Researcher: The surface this antibody Fv covers is a strand and a neighbouring helix, where hydrophobic side chains lie among charged ones, on a rhodanese-related sulfurtransferase from Acidobacteriaceae.

The target is: MPMPNTDHLEWLETWYQEQCNGEWEHSHGVHLDTLDESGWQLTINLTGTSAEHIAPRKLAFDSPAGDWITCTLAGGRFEGSGDPRKLEQIIGVFRRWVDAPAASRP

The starting Fv is: VH: QVQLVQSGAEVKKPGASVKVSCKASGYSFSDYMINWVRQAPGQGLEWMGWIIPAFRLTDYAQKVQGRVTMTADTSTSTAYMDLRSLRSDDTAVYYCARSDVPDVNSGMTVWGQGTTVTVSS VL: DIVMTQTPLSLSVTPGQPASISCKSSQSVVDSDGNTVLYWYLQKPGQPPQLLIYEVSNLDSGVPDRFSGSGSGTDFTLKISRVEAEDVGIYYCMQNLNYRYTFGQGTKVEIK

In silico complex, binder last:
Amino acid sequence: MPMPNTDHLEWLETWYQEQCNGEWEHSHGVHLDTLDESGWQLTINLTGTSAEHIAPRKLAFDSPAGDWITCTLAGGRFEGSGDPRKLEQIIGVFRRWVDAPAASRP
Amino acid sequence: QVQLVQSGAEVKKPGASVKVSCKASGYSFSDYMINWVRQAPGQGLEWMGWIIPAFRLTDYAQKVQGRVTMTADTSTSTAYMDLRSLRSDDTAVYYCARSDVPDVNSGMTVWGQGTTVTVSS
Amino acid sequence: DIVMTQTPLSLSVTPGQPASISCKSSQSVVDSDGNTVLYWYLQKPGQPPQLLIYEVSNLDSGVPDRFSGSGSGTDFTLKISRVEAEDVGIYYCMQNLNYRYTFGQGTKVEIK
């Protein structure tokens, strides 16, 4: 039985490998940093990838308990950030947006 | 086509726990929020919390924080609400309700039929 | 938590007459995108709640045009231009700022 964290990370590893073409991965394809105020930031360049054509999306939560996550997909980039417990969830948001692109609405 | 079907009524004693299920169909289960909302007899609606299955994210109302756990099984498209340390004022009808993720904000648009939980002292 | 206060808590209305329900929030319910996240629900007897109006004034699909919503800031109103028998039930306003939902106490609408 695979661990939930391994599933998202393993998915990202596979997705990354599928996008590599000798150019994209050298142009800041995937970038993971920590934030000054504690937390994670994941940035993915979508230009030249299978995710390039995904319609813009946004997810933002900021709970009173200090749980927060902000993810955007727009302008050829995915940008996700969150509190220290959100790294897996940030990857999960990206995965879901790639696997299940939104229908155009409102 | 979009449908939420909940488990049957429960009768519990104070101090016990209850787990209510909410089976979803007709949509991509993991990509929407499932809210839990309860209604005590003769009273209004009270939001308890939500889960987004794809992100394994939850948030709980302050009143039930520490006593509730919301989970989801994506293989069966089923959400669960587990409420512990039951008290007589937890007697209510419990609803699950789907809401859209942030880029479409139409509120809680699909509701389950409700599950009556009675906590008899 | 944002407190939603409805008035009146009960209405008894002659069929064909108008009804008006007020909802006041304890603070602004405008999100970071500028949307006012204020909703109205109807719970008919023996049924789960159903959405009537989203974002202050937009009718949900299939909702009759005798329903309307208005308001800004912290003061909101649901109006029914001519109450019909099928409109009996409890009306709730709701806000969803930061996806932490709170409901008004409900307004019971009955027909005489």
């Amino acid at each position: 039985m695979p661990m939930p964290n391994t599933d998202h990370l393993e998915w990202l590893e596979t997705w990354y490998q599928e996008q590599c073409n000798g150019e994209w991965e050298h142009s800041h394809g995937v970038h993971l940093d920590t934030l000054d105020e504690s937390g994670w930031q994941l940035t993915i360049n979508l230009t030249g990838t299978s995710a390039e054509h995904i319609a813009p999306r946004k997810l933002a939560f900021d709970s009173p308990a200090g749980d927060w996550i902000t993810c955007t997909l727009a302008g050829g980039r995915f940008e996700g950030s969150g509190d220290p417990r959100k790294l897996e969830q940030i990857i999960g948001v990206f995965r879901r947006w790639v696997d299940a692109p939104a229908a155009s609405r409102p | 086509q979009v449908q939420l079907v909940q488990s049957g009524a429960e009768v519990k004693k104070p101090g016990a726990s209850v787990k209510v299920s909410c089976k979803a169909s007709g949509y991509s289960f993991s990509d929407y929020m499932i809210n839990w909302v309860r209604q005590a007899p003769g009273q209004g609606l009270e939001w308890m919390g939500w889960i987004i299955p794809a992100f394994r994210l939850t948030d709980y109302a302050q009143k039930v924080q520490g006593r509730v756990t919301m989970t989801a099984d994506t293989s069966t498209s089923t959400a669960y609400m587990d409420l512990r340390s039951l008290r007589s004022d937890d007697t209510a009808v419990y609803y699950c309700a789907r809401s859209d993720v942030p880029d479409v904000n139409s509120g809680m648009t699909v509701w389950g039929q409700g599950t009556t939980v009675t906590v008899s002292s | 938590d944002i407190v939603m206060t409805q008035t009146p808590l009960s209405l008894s209305v002659t069929p064909g007459q108008p009804a008006s329900i007020s909802c006041k929030s304890s603070q602004s319910v405008v999100d970071s995108d500028g949307n006012t996240v204020l909703y109205w629900y109807l719970q008919k007897p023996g049924q789960p709640p159903q959405l009537l109006i989203y974002e202050v004034s937009n009718l949900d699909s299939g909702v009759p045009d005798r329903f309307s919503g208005s308001g800004s800031g912290t003061d909101f109103t649901l109006k029914i231009s001519r109450v019909e028998a099928e409109d009996v039930g409890i009306y709730y306003c709701m806000q969803n700022l930061n996806y932490r939902y709170t409901f008004g106490q409900g307004t019971k609408v009955e027909i005489k």

Modeller: Every structure and outcome here is computed, and none is measured. Numbering is sequential along each chain. Binder residues are called heavy or light, and all others are the target's.

At the start, heavy Trp50, Ile52 and Leu57 and light Tyr99 surround the target's Phe61. Salt bridges include heavy Asp31 with Arg96 and light Asp33 with Lys58.

Researcher: What does heavy phenylalanine 55 to serine do?

Modeller: It ranks worse. The CDR-H2 ring lies against the target's Leu59, Gly92, Val93 and Arg96, spanning strand and helix. The serine candidate cannot be placed reliably, but a small polar group probably leaves that largely nonpolar patch uncovered.

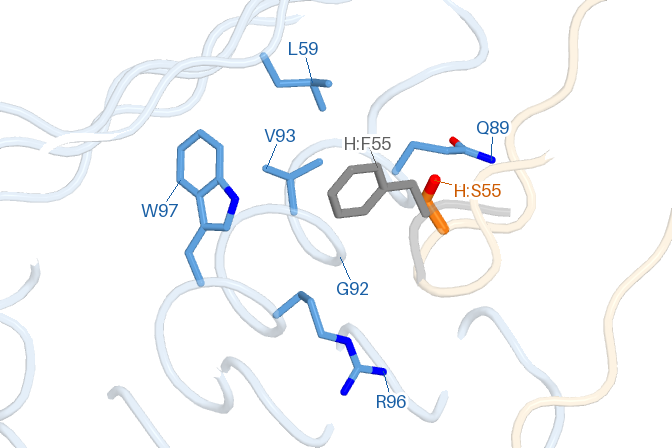
Heavy phenylalanine 55 to serine, overlaid on the parent pose, with the old side chain gray, the new one orange, and target residues including Leu59 and Val93 blue. Dashes in these pictures mark polar contacts in a single prediction; only those that persist from model to model count as bonds in the text.

Researcher: And heavy aspartate 59 to tyrosine?

Modeller: The rank is about the same. Aspartate only grazes Ser63, whereas tyrosine rests against Phe61 and Ser63 and hydrogen bonds to the Asp62 backbone. However, heavy Ile52 loses Phe61 and light Arg100 loses Pro64, which may cancel the gain.

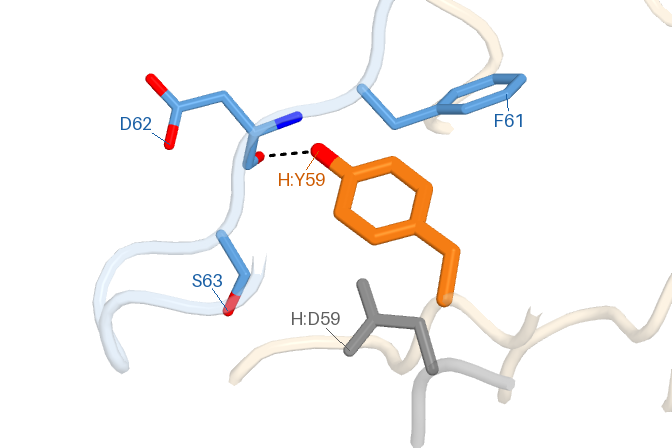
Heavy aspartate 59 to tyrosine, beside target Phe61, Asp62 and Ser63.

Researcher: What about heavy arginine 56 to tyrosine?

Modeller: Predicted affinity hardly moves. Arginine contacts Pro4, hydrogen bonds to its backbone and pairs with Glu88, while tyrosine finds no lasting partner. Those interactions apparently contribute little.

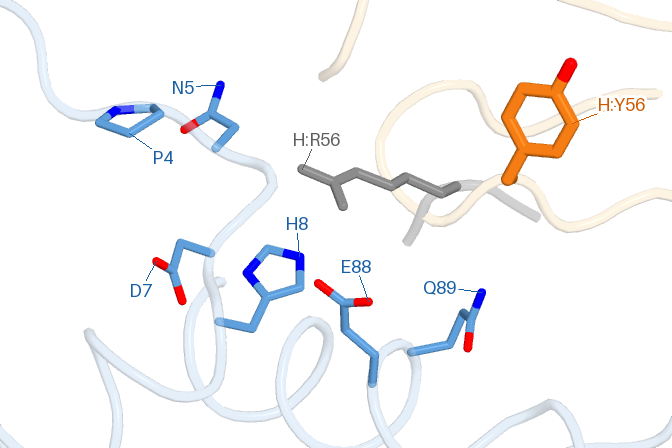
Heavy arginine 56 to tyrosine, with target Pro4 and Glu88.

Researcher: Next door, heavy leucine 57 to tyrosine?

Modeller: That is predicted to impair binding. Leucine fits among Phe61, Lys86 and Gln89. No dependable pose emerges for tyrosine, whose rigid ring may be too bulky there.

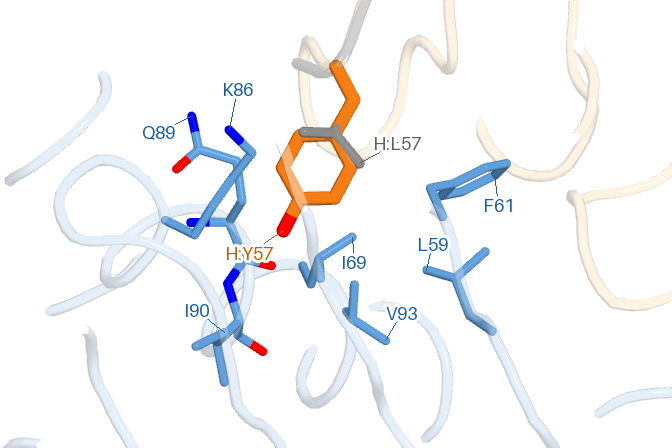
Heavy leucine 57 to tyrosine, overlaid on the parent pose with target Phe61, Lys86 and Gln89.

Researcher: How does light arginine 100 to proline fare?

Modeller: It ranks lower. This CDR-L3 arginine leans on the target's Pro64. The candidate's placement is uncertain, so I can only infer that proline sacrifices that contact or distorts the loop.

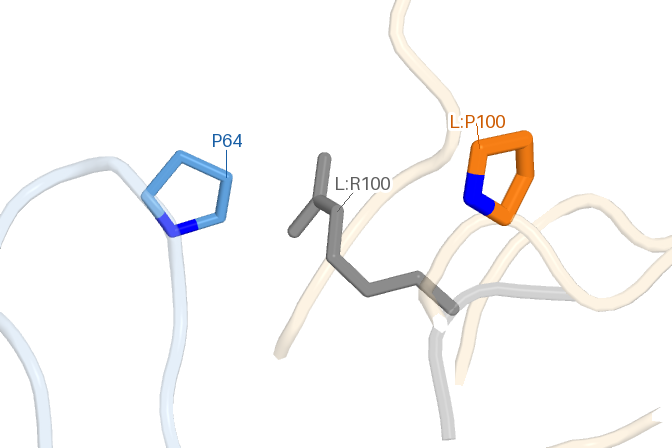
Light arginine 100 to proline, near target Pro64.

Researcher: In CDR-H3, heavy valine 101 to aspartate?

Modeller: It ranks roughly level with the parent sequence. Valine just brushes Arg57, and aspartate forms no stable contact despite its complementary charge. Heavy Arg56 also loses Glu88, and heavy Val104 loses Arg105. A nearby opposite charge does not guarantee a salt bridge.

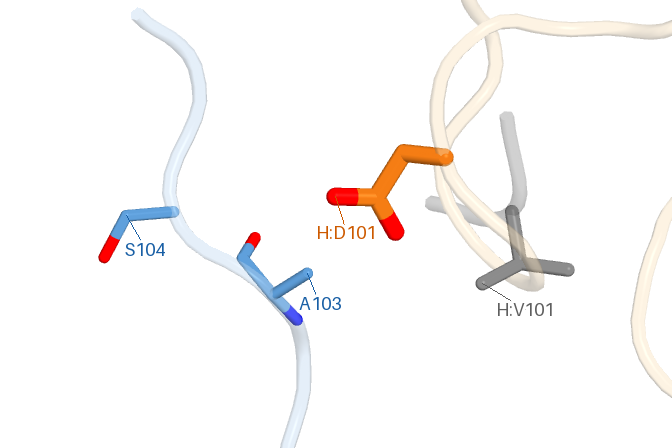
Heavy valine 101 to aspartate, with the parent overlaid on the new pose near target Ala103 and Ser104.

Researcher: And heavy serine 30 to glycine?

Modeller: Predicted binding is essentially unchanged. This CDR-H1 serine scarcely reaches Arg96, and glycine holds no contact, suggesting a peripheral position. Contacts with Leu59, Glu88 and Pro64 drop away elsewhere without evident cost.

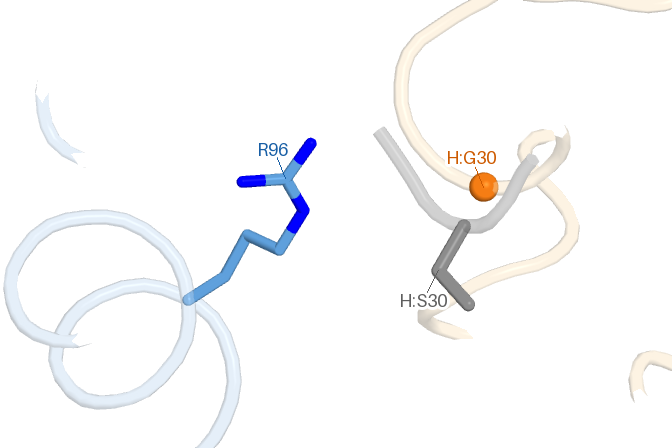
Heavy serine 30 to glycine, near target Arg96.

Researcher: What happens with heavy leucine 57 to methionine?

Modeller: It ranks better and becomes the parent sequence. Methionine keeps Phe61 and Lys86, gives up Gln89 and reaches Asp62 and Asp67. The binder shifts, so heavy Phe55 leaves Arg96 and gains Phe61, Ile69 and Gln89, while the Glu88 salt bridge and light Arg100's contact with Pro64 disappear. A flexible, unbranched side chain plausibly lets the loop settle more closely around Phe61.

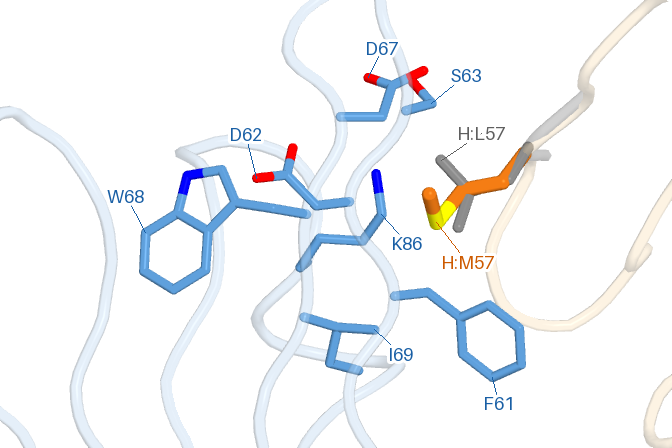
Heavy leucine 57 to methionine, with the parent overlaid on the new pose near target Phe61, Asp62, Asp67 and Lys86.

Researcher: From there, heavy methionine 57 to isoleucine?

Modeller: Predicted affinity is far lower. There is no trustworthy pose to compare with methionine's reach across Phe61, Asp62, Asp67 and Lys86. Isoleucine is also hydrophobic, so its shorter shape, branched next to the backbone, is the likely problem.

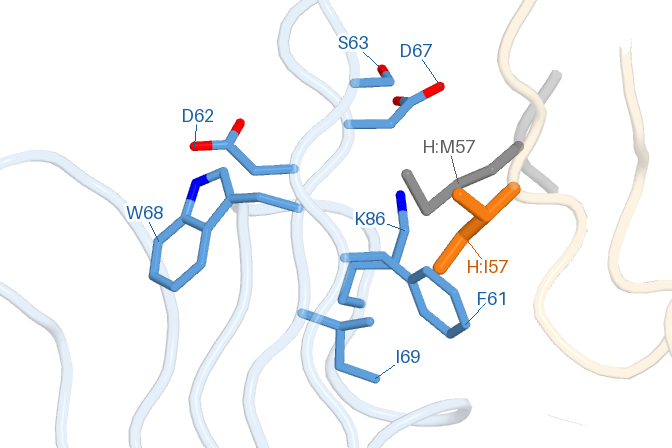
Heavy methionine 57 to isoleucine, among target Phe61, Asp62, Asp67 and Lys86.

Researcher: What about light aspartate 33 to asparagine?

Modeller: This candidate ranks worse. The CDR-L1 salt bridge to Lys58 fades to a glancing touch. Heavy Asp31 and Met57 also lose some packing, and new contacts with the target's Ala103 and Pro106 do not compensate. Since asparagine is about the same size, the charge seems to matter.

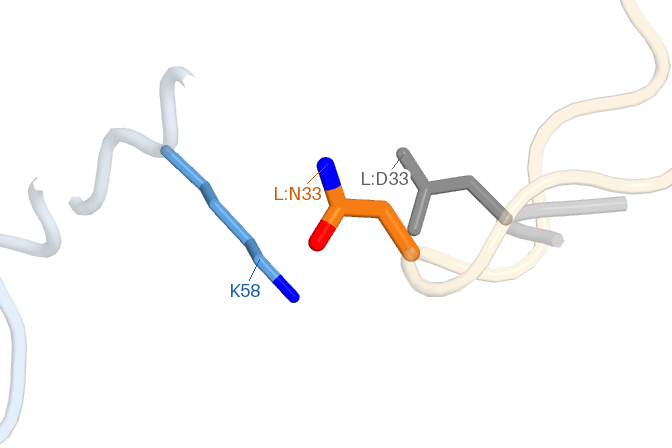
Light aspartate 33 to asparagine, beside target Lys58.

Researcher: And heavy methionine 57 to lysine?

Modeller: It ranks far worse. Methionine's neighbours Asp62 and Asp67 might seem to invite a positive charge, but it also touches Phe61 and Lys86. Lysine yields no reliable pose; perhaps burying its charge near another lysine costs too much.

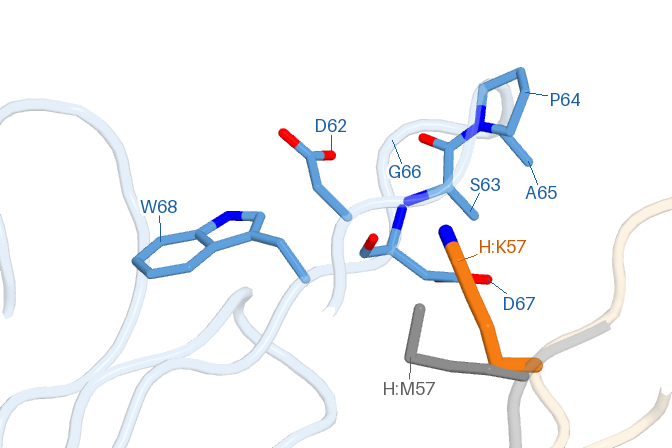
Heavy methionine 57 to lysine, overlaid on the parent pose with target Asp62, Asp67 and Trp68.

Researcher: What does heavy proline 102 to glutamate do?

Modeller: It is predicted to improve binding greatly, and joins heavy Met57 in the parent sequence. Proline rests on Phe61. In a shifted pose, glutamate forms salt bridges with Arg57, Arg96 and Arg105, and both hydrogen bonds to and lies against Trp97. Heavy Asp103 gives up Arg57, heavy Phe55 leaves Gln89, and light Tyr54 loses a hydrogen bond to the Pro106 backbone. A carboxylate within that arginine cluster appears to outweigh these losses.

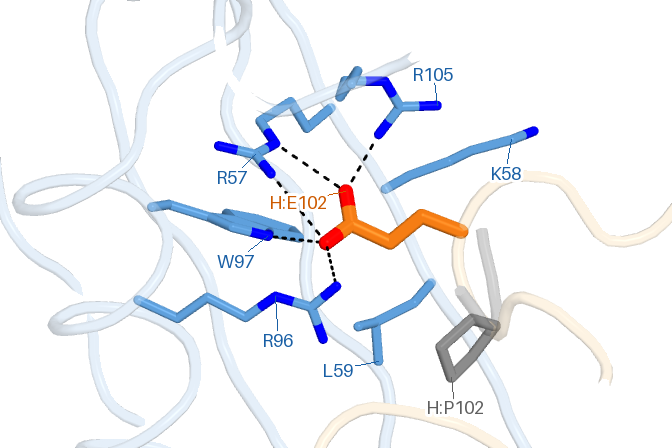
Heavy proline 102 to glutamate, with the parent overlaid on the new pose among target Arg57, Arg96, Trp97 and Arg105.

Researcher: How about heavy aspartate 31 to glutamate?

Modeller: The ranking barely changes. Both acids lie against Arg96 and pair with its charge, though glutamate lacks the backbone hydrogen bond. Heavy Glu102 loses its Arg105 bridge, and heavy Arg56 no longer sits near the like-charged Arg85. Either length seems acceptable, and aspartate stays.

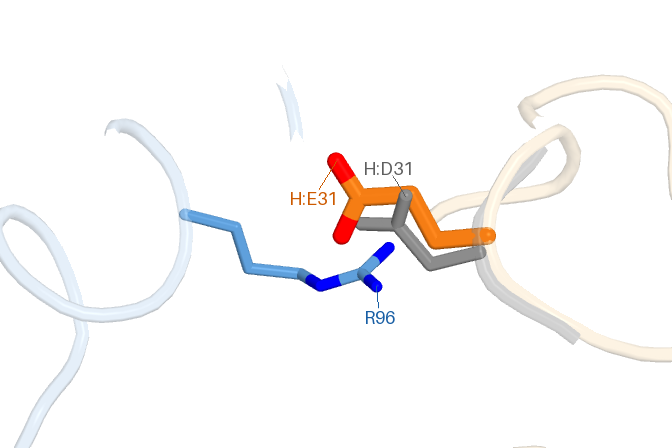
Heavy aspartate 31 to glutamate, beside target Arg96.

Researcher: And heavy phenylalanine 55 to threonine?

Modeller: That ranks far lower. The ring now covers Leu59, Phe61, Ile69 and Val93, while threonine reaches only Ile69 and Gln89. Heavy Met57, Val101 and Val104 pick up hydrophobic contacts, but apparently cannot replace the ring, and some packing against Arg96 and Asp62 is lost.

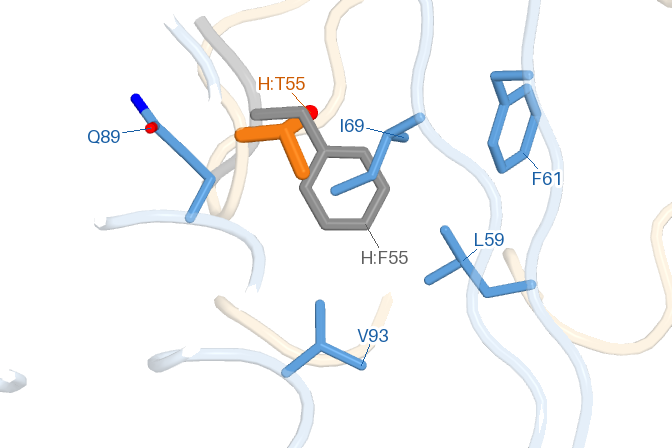
Heavy phenylalanine 55 to threonine, with target Leu59, Phe61, Ile69, Gln89 and Val93.

Researcher: What of heavy phenylalanine 55 to tyrosine?

Modeller: Predicted affinity is lower. Tyrosine keeps the ring's partners and adds a hydrogen bond to Arg96, while heavy Tyr32 gains Arg105, so the contacts do not explain the result. Stripping water from the hydroxyl may cost more than its bond returns.

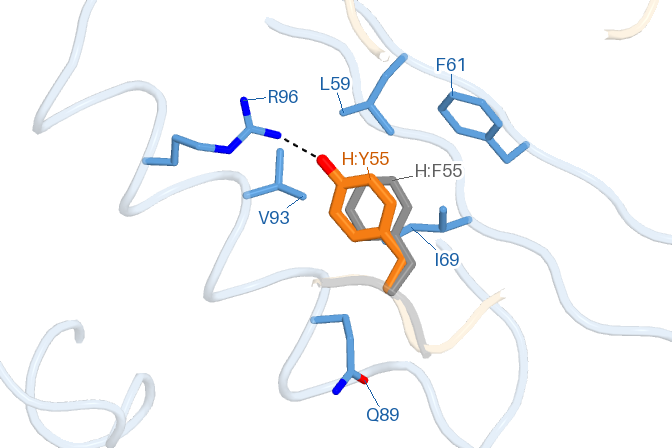
Heavy phenylalanine 55 to tyrosine, with target Leu59, Phe61, Ile69, Val93 and Arg96.

Researcher: How does heavy aspartate 103 to serine compare?

Modeller: It ranks about equally. With heavy Glu102 engaging Arg57, neither aspartate nor serine has a persistent target partner. The bridge from heavy Glu102 to Arg105 is lost, again with no apparent penalty.

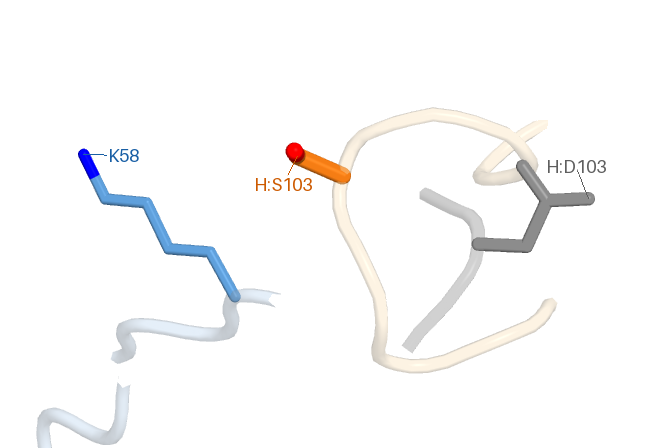
Heavy aspartate 103 to serine, with the parent overlaid on the new pose near target Lys58.

Researcher: And heavy arginine 56 to asparagine?

Modeller: Predicted affinity stays much the same. Arginine sits close to the target's Arg85, whereas asparagine merely skims Asp67. Any repulsion between the arginines is probably weak.

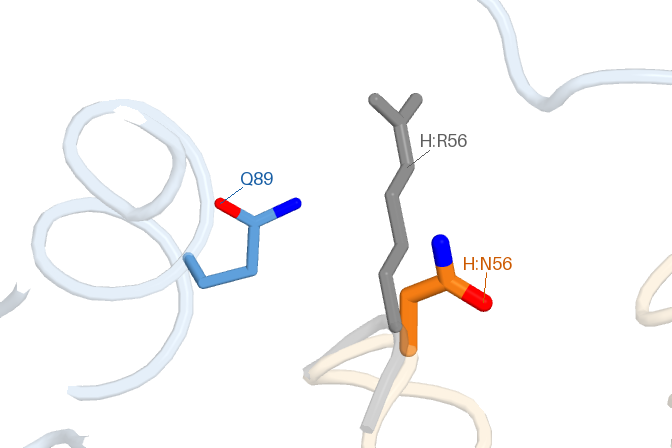
Heavy arginine 56 to asparagine, with target Gln89.

Researcher: What about heavy phenylalanine 55 to glutamine?

Modeller: The substitution is predicted to impair binding. Glutamine retains Ile69 but loses Leu59, Phe61 and Val93. Heavy Val101 gains Leu59, while heavy Met57 loses Asp62. A polar amide seems a poor match for this hydrophobic patch.

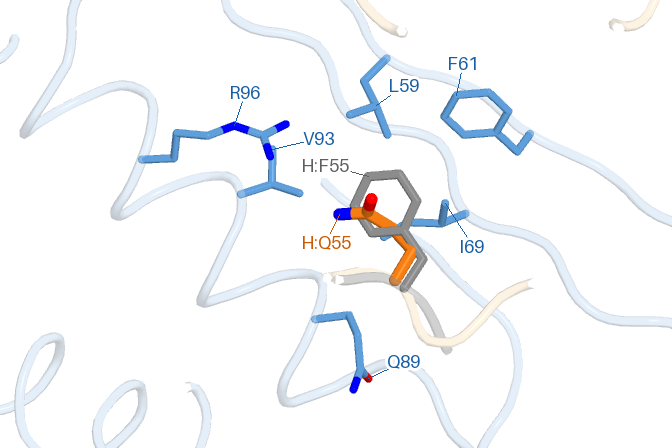
Heavy phenylalanine 55 to glutamine, with target Leu59, Phe61, Ile69 and Val93.

Researcher: Which candidate ranks highest overall?

Modeller: The one carrying heavy leucine 57 to methionine and heavy proline 102 to glutamate. It ranks far better than the start, with moderate confidence in its predicted interface.

Its sequence is: VH: QVQLVQSGAEVKKPGASVKVSCKASGYSFSDYMINWVRQAPGQGLEWMGWIIPAFRMTDYAQKVQGRVTMTADTSTSTAYMDLRSLRSDDTAVYYCARSDVEDVNSGMTVWGQGTTVTVSS VL: DIVMTQTPLSLSVTPGQPASISCKSSQSVVDSDGNTVLYWYLQKPGQPPQLLIYEVSNLDSGVPDRFSGSGSGTDFTLKISRVEAEDVGIYYCMQNLNYRYTFGQGTKVEIK

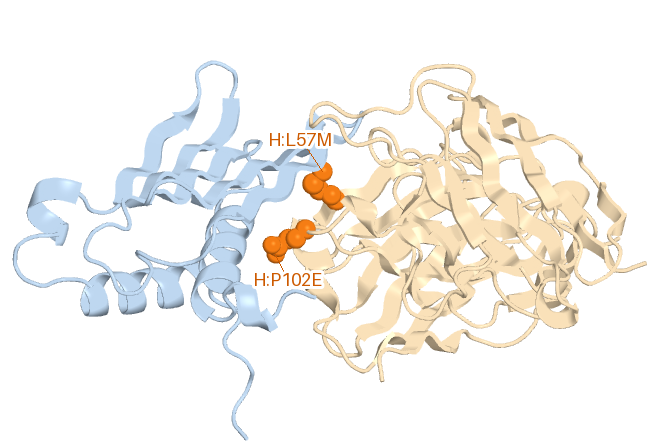
The whole final complex, with the target pale blue, the binder pale orange and side chains that differ from the start as orange spheres.

Researcher: So what does this target want from a binder?

Modeller: The predictions favor a hydrophobic centre with acids around it. Heavy Met33, Trp50, Ile52, Phe55, Met57 and Val101 and light Tyr99 gather around the target's Phe61. Heavy position 55 does best with a plain aromatic ring, and heavy position 57 with flexible, uncharged methionine. Heavy Glu102 meets the arginine cluster and Trp97, light Asp33 pairs with Lys58, and either acid at heavy position 31 serves Arg96.

They disfavor small or polar replacements at heavy position 55, even tyrosine, and branched, aromatic or positive ones at heavy position 57. Neutralizing light Asp33 or putting proline at light position 100 also lowers the rank. Heavy positions 30, 56, 59, 101 and 103 tolerate the substitutions tried, with no predicted gain.